The starting design is a nanobody against a protein tyrosine phosphatase from Bacillales. All binding outcomes and structures here are computational predictions, not measurements.

Target: MTQFDMKVIPFEAVLNFRDMGGYKTRDGRIVKNGLLYRSAALGKMTQADKVRFETLGVKTIFDYRDEHEARNNPNPTFKDAKYIQIPAKGNHAFEMPTNTGGHNFYKVVSPEMFRDFYAQMPFNNVSFKKLMATIQNPDNLGLVHHCAVGKDRTGIGGALILLALDVPEETIMQDYLETNIYLRPMVERMAQAIQDTFNDHELQQFHALMSAREDYLQAAFDAMDSKYGSKNVFLEQEFGLTTEKRQQLQEYCLC

Starting nanobody: QVQLQESGGGLVQAGGSLRLSCAASGIISDFYFMAWYRQTPGKQRERIAIIFNDGDAEYVDSVKGRFTISRDDAKNTMYLQMNSLIPEDTAVYYCNLAMYLGDLLFRFWGRGTQVTVSS

Backbone model:
Amino acid sequence: MTQFDMKVIPFEAVLNFRDMGGYKTRDGRIVKNGLLYRSAALGKMTQADKVRFETLGVKTIFDYRDEHEARNNPNPTFKDAKYIQIPAKGNHAFEMPTNTGGHNFYKVVSPEMFRDFYAQMPFNNVSFKKLMATIQNPDNLGLVHHCAVGKDRTGIGGALILLALDVPEETIMQDYLETNIYLRPMVERMAQAIQDTFNDHELQQFHALMSAREDYLQAAFDAMDSKYGSKNVFLEQEFGLTTEKRQQLQEYCLC
Amino acid sequence: QVQLQESGGGLVQAGGSLRLSCAASGIISDFYFMAWYRQTPGKQRERIAIIFNDGDAEYVDSVKGRFTISRDDAKNTMYLQMNSLIPEDTAVYYCNLAMYLGDLLFRFWGRGTQVTVSS
């Protein structure tokens, strides 16, 4: 089995579900398995999926989705897990001009706009503040954090957790980019449904918006360094994760 | 491309009725919500009714009991039945569509249709 096979927890109807353990930190320790999971939305779980999920010992389900997303695809209820839902996007819907004279909306949304979205998301964000506070209490772990497909909001949340655990940025980037593997069937199905009405450029833009891309997450990392000078100062100033608190978190989550 | 086309506006006497329609084309997701907004001159655009995927609807107090939002998913068309109209209902009415694609949310607007209620 490959490293990807060991991290991925196979569900029938949940995409992108994986254990965040197994990564090596800068000082040679390893993130423990069974404590932190990331995922797409859970609402489509089959009965077999629910049985499998219960074996993971999850204590907290942390949902980044807005009210409409959660209403449309509600999480299942599990007796031993608490549910926290706090939208990770403020008022950041993309407002599209529908009077474009027949042009596809993908022509007006660019990778640059998406990089700007990533650059802003980690800051002054009540959802990520709650996430980072929640993981500091060991009684809240195993924790699953998720959005709709586990790419953008979960990508940022996953990066924040791994930064706090002192995982190198290169490793965090590879974890983020693995989302493309686990979402490929969904993205290919959507692309197939629109290919006859989209030209090559529009399809390229569609794939850029639906992919995890290095430049997206890098824009977030660059913004952290630009504003605070380092990731450790960023974590302390935005989330109160002092050196002592990060060390306590690492003592619990690393082996 | 997503396009929204409103129709059914016009001039009506107080106490009368109008039915607005909004035809949507180019939707590439089965997860979207539709809503009616209205705007009077000098004021911000306000949402007056929203309809969810499950058919439930929500209304602002000023139109409850008088307006009914509905949708025909087979035609991707939303309706607003407006009864017992009063001059204060005079506004430009806008169709709005919120479409979710994976982790993304996109909002689209129609060009609007004028409703004028004469006293």

Numbering runs sequentially along each chain, with no antibody scheme. In CDR3, the binder's D103 reaches into the target's C147 to R153 segment, while L105 and R107 pair their backbones with the target's F94 to M96 stretch. The binder's L104 and F106 lie against hydrophobic side chains nearby. CDR1 and CDR2 cover the target's H68 to N72 helix, where the binder's D54, D56 and E58 form salt bridges with R71. Each mutant is compared with the template, meaning the best design so far.

## Mutant 1: F33W+Y100H

There is reason to expect that F33W+Y100H strengthens binding. In CDR1, F33 touches only the target's H68, whereas the larger W33 also covers E69 and N72. In CDR3, H100 keeps the tyrosine's contact with the target's E69 but gives up its hydrogen bond to D66. Broader coverage of the helix may help, though this pair cannot separate the two effects. Both mutations enter the template.

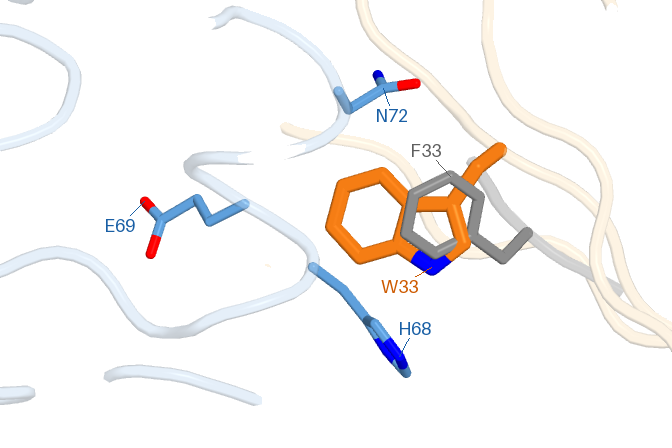
F33W beside the target's H68, E69 and N72, with the old side chain gray, the new one orange and target residues blue. These views use one predicted model apiece and draw its polar contacts as dashes; the text counts only contacts that most of the models share.

## Mutant 2: R107L

According to the prediction, R107L makes the binder far worse at holding the target. Leucine preserves this CDR3 position's backbone hydrogen bonds to the target's F94 and M96, but cannot replace the arginine's salt bridge with E95. That suggests the charge matters beyond the backbone pairing.

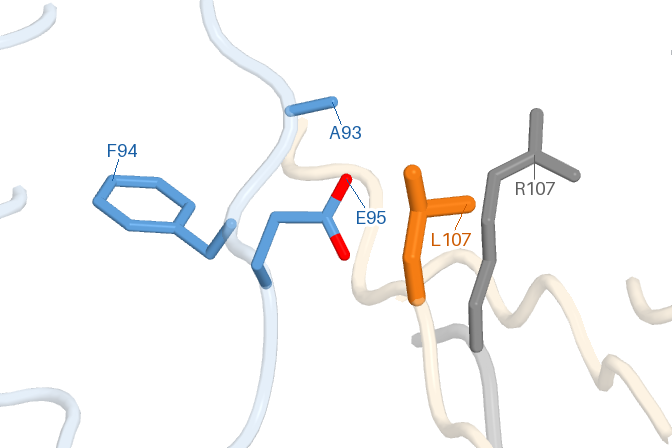
R107L with the target's A93, F94 and E95.

## Mutant 3: I28L+D103Q

Our model estimates that I28L+D103Q greatly diminishes binding. In the template, I28 in CDR1 rests against the target's I194. D103 accepts hydrogen bonds from the backbone of the target's A148, V149, K151 and D152 and pairs with R153. The mutant cannot be placed reliably, so its contacts are unknown. Losing the aspartate's charge is a plausible cause, but I28L may contribute.

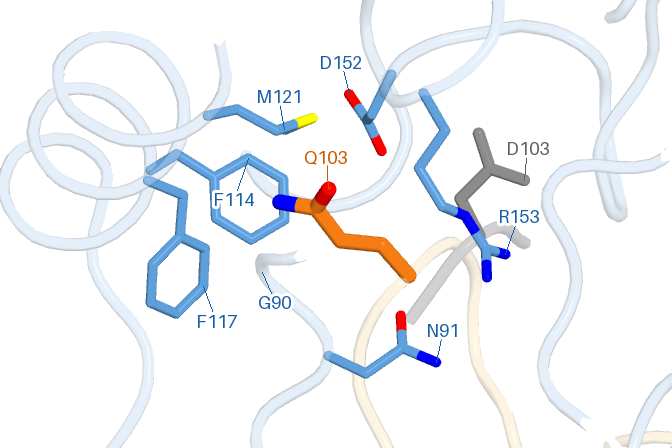
D103Q among target residues including F114, F117, D152 and R153.

## Mutant 4: L105K

In the model, L105K renders the binder less sticky toward the target. The CDR3 leucine lies against the target's H92 and A93, with backbone hydrogen bonds to H92 and F94. Lysine finds a salt bridge with the target's D66 but lets go of H92. The new charge pair apparently does not make up for the poorer fit along this loop.

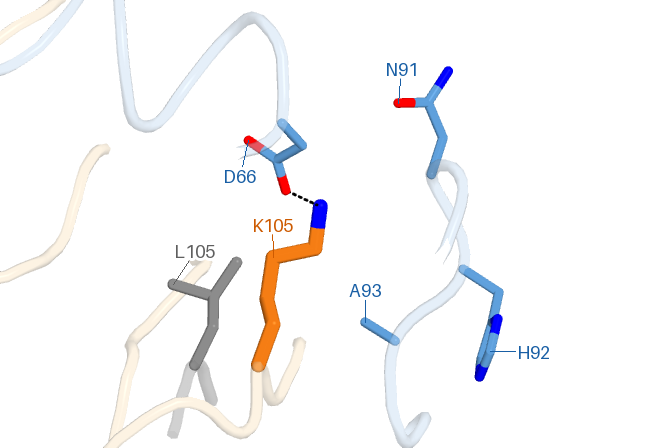
L105K with the target's D66, N91, H92 and A93.

## Mutant 5: I28F+F106R

The computed verdict on I28F+F106R is sharply reduced binding. No trustworthy arrangement of the complex emerges. In the template, I28 meets the target's I194, and F106 nestles among the target's F94, M96, F105 and V109. Burying arginine in that greasy patch would likely be costly, though the bulkier F28 could share the blame.

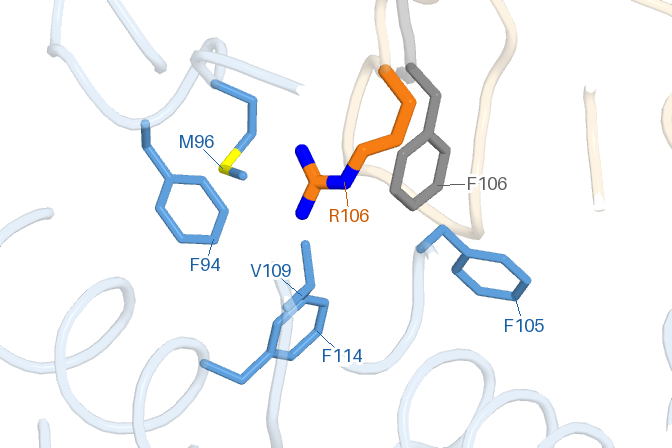
F106R among the target's F94, M96, F105, V109 and F114.

## Mutant 6: W33Y

The W33Y variant is predicted to lose affinity. Tyrosine still reaches the target's H68 and N72, but no longer E69. Since only this position changes, the result supports the idea that tryptophan's wider ring is useful against the helix.

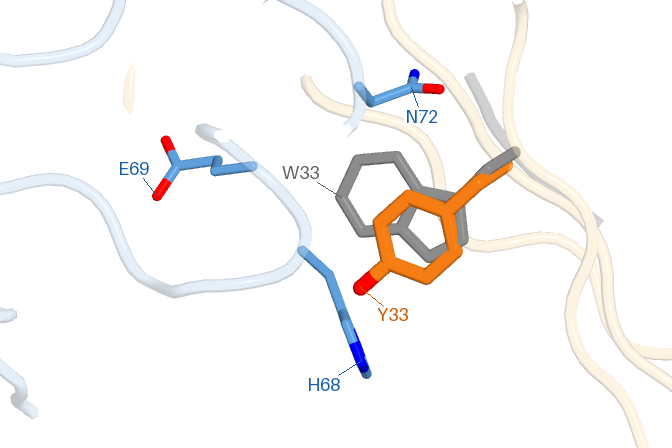
W33Y with the target's H68, E69 and N72.

## Mutant 7: D56T

We can expect D56T to make binding neither appreciably stronger nor weaker. The CDR2 aspartate's salt bridge with the target's R71 becomes a hydrogen bond from threonine. A neutral polar partner seems sufficient here, perhaps because the binder's D54 supplies negative charge nearby. The template keeps D56.

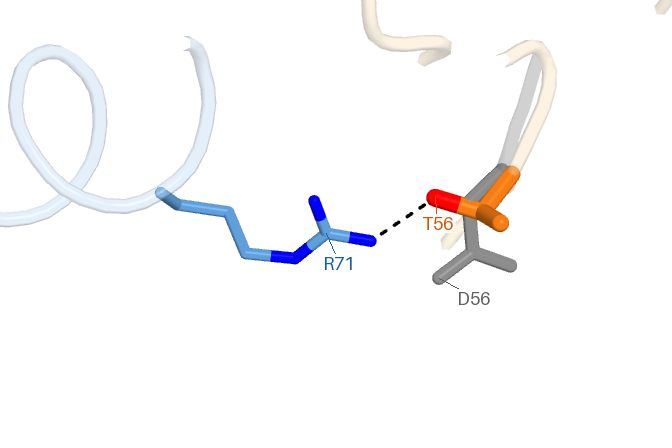
D56T next to the target's R71.

## Mutant 8: R107E

The prediction has R107E leaving the binder much worse at holding the target. The backbone bonds to the target's F94 and M96 survive again, but both the salt bridge and the packing with E95 disappear. Glutamate also puts a negative charge near that acid. Together with R107L, this points to a preference for positive charge at 107.

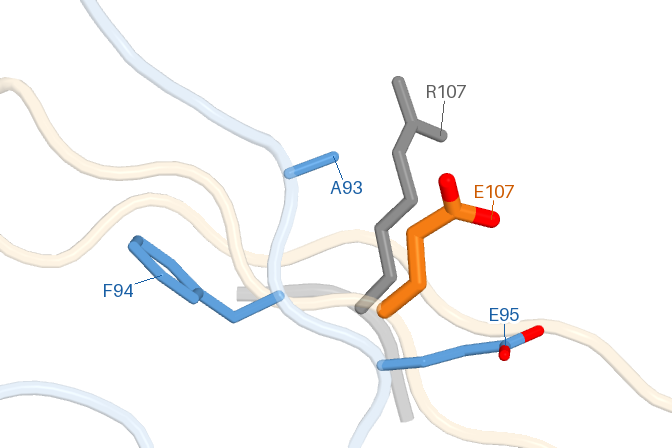
R107E with the target's A93, F94 and E95.

## Mutant 9: L105H

Our model estimates that L105H cuts binding substantially. Like lysine, histidine keeps the target's A93 and F94 but loses H92. In addition, the binder's D103 loses its hydrogen bonds to the target's A148 and V149. That knock-on disturbance may explain why histidine fares worse than lysine.

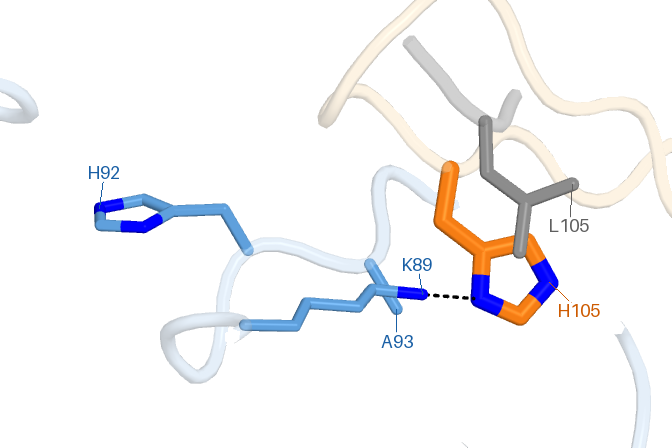
L105H with the target's K89, H92 and A93.

## Mutant 10: D54G

As modelled, D54G renders the binder stickier toward the target. The CDR2 aspartate's salt bridge with the target's R71 goes, glycine makes no lasting contact, and the binder's E58 pairs with R71 instead. The same exchange of partners appears with R107L, L105K and R107E, so contacts alone do not explain the gain. Glycine may ease the CDR2 turn or relieve crowding among acids. D54G joins the template.

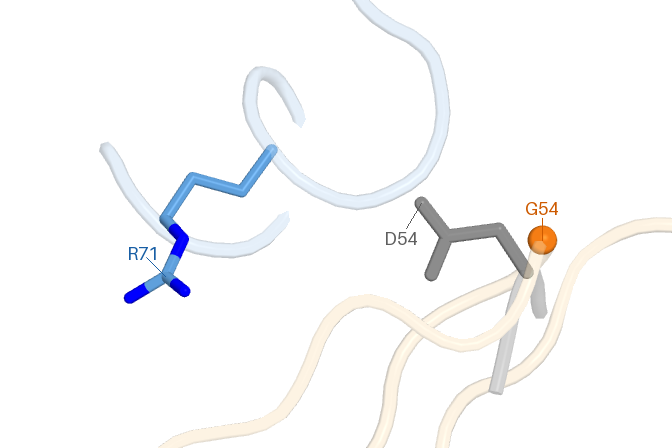
D54G near the target's R71.

## Mutant 11: L104F

The predicted verdict on L104F is essentially unchanged binding. Both side chains touch the target's F114 and L209 from CDR3, and phenylalanine trades V109 for H92, F94 and F117. This pocket seems to accept either hydrophobic shape without rewarding the extra contact. L104 stays.

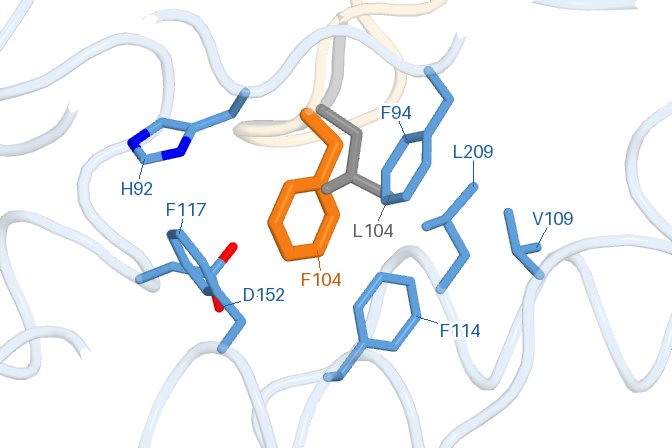
L104F among target residues including F94, V109, F114, F117 and L209.

## Mutant 12: D103E

The D103E variant is computed to lose a great deal of affinity. Glutamate retains the salt bridge with the target's R153, but loses the hydrogen bonds to the backbone of A148, V149, K151 and D152. The binder shifts, and R107 loses its backbone bond to the target's F94. Charge alone appears insufficient, as one extra methylene seems to spoil the carboxylate's placement.

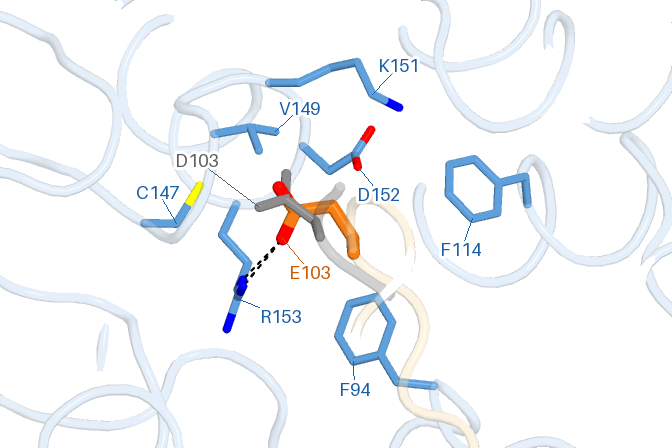
D103E with target residues including C147, V149, K151, D152 and R153.

## Mutant 13: F52G+D103H

There is reason to expect much weaker binding from F52G+D103H. Glycine removes the CDR2 ring that covers the target's H68, R71 and N72, while histidine replaces the carboxylate held by the A148 to R153 segment. The resulting placement is too uncertain to read contacts from, and either mutation could be responsible.

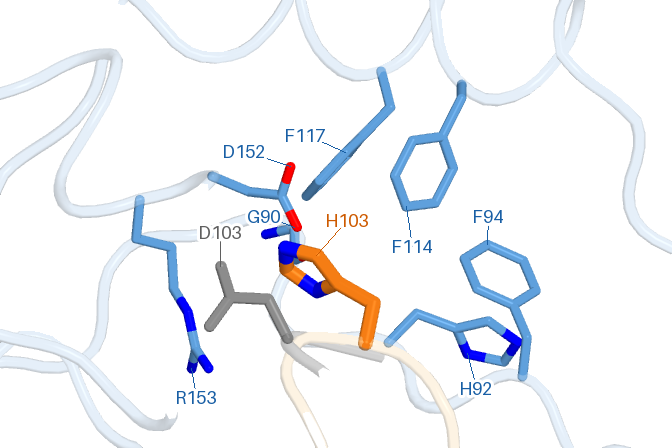
D103H among target residues including H92, F94, D152 and R153.

## Mutant 14: W33T

According to the prediction, W33T makes the binder far worse at holding the target. Threonine only grazes the target's N72 and leaves H68 and E69, which tryptophan covers. With tyrosine falling in between, the trend suggests this position needs a broad side chain.

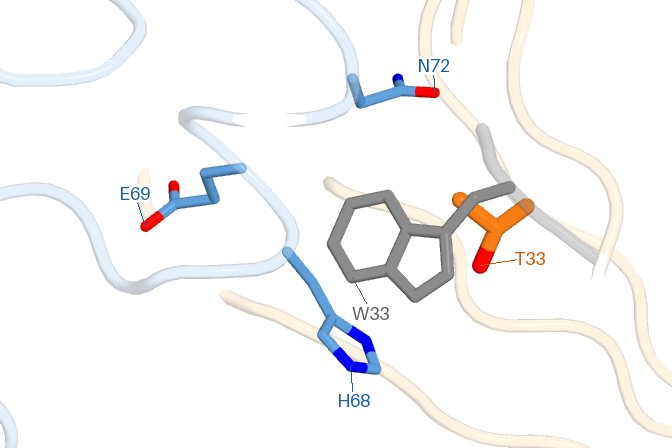
W33T with the target's H68, E69 and N72.

## Mutant 15: Y32N+D103Q

Our model estimates that Y32N+D103Q diminishes binding. In CDR1, Y32 hardly reaches the target's N72, whereas N32 makes a backbone hydrogen bond to it. Q103 loses the aspartate's hydrogen-bond network and its salt bridge with the target's R153, settling against F94, F114 and F117 as the binder shifts. The mutations are not separated, but the loss fits every other replacement of D103.

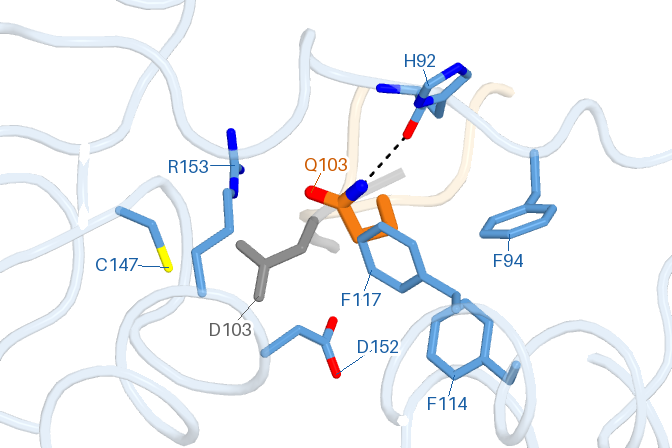
D103Q with target residues including F94, F114, F117, D152 and R153.

## The resulting design

The best design overall is mutant 10, carrying F33W+Y100H+D54G. It is predicted to bind far better than the start, with moderate confidence in the modelled interface.

Final nanobody: QVQLQESGGGLVQAGGSLRLSCAASGIISDFYWMAWYRQTPGKQRERIAIIFNGGDAEYVDSVKGRFTISRDDAKNTMYLQMNSLIPEDTAVYYCNLAMHLGDLLFRFWGRGTQVTVSS

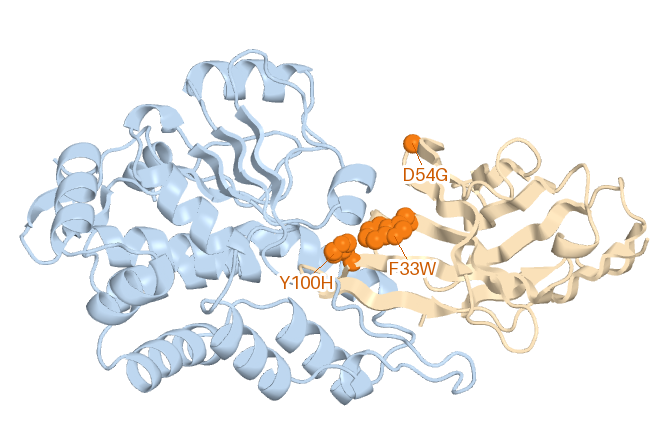
The whole final complex, with the target pale blue, the binder pale orange and side chains that differ from the start as orange spheres.

The predictions favor a short acid at binder position 103, reaching the target's backbone from A148 to D152 and the charge of R153. Beside it, they favor leucine or phenylalanine at 104, leucine at 105, and arginine at 107 facing the target's E95, with the backbone paired to F94 and M96. The binder's F106 and F52 look worth keeping as aromatic contacts, although neither is mutated alone.

Against the target's H68 to N72 helix, the predictions favor tryptophan at binder position 33. The target's R71 does not seem to need every available acid, since glycine is preferred at 54 and threonine is tolerated at 56. The predictions argue against lengthening or neutralizing D103, putting lysine or histidine at 105, removing or reversing the charge at 107, and shrinking W33.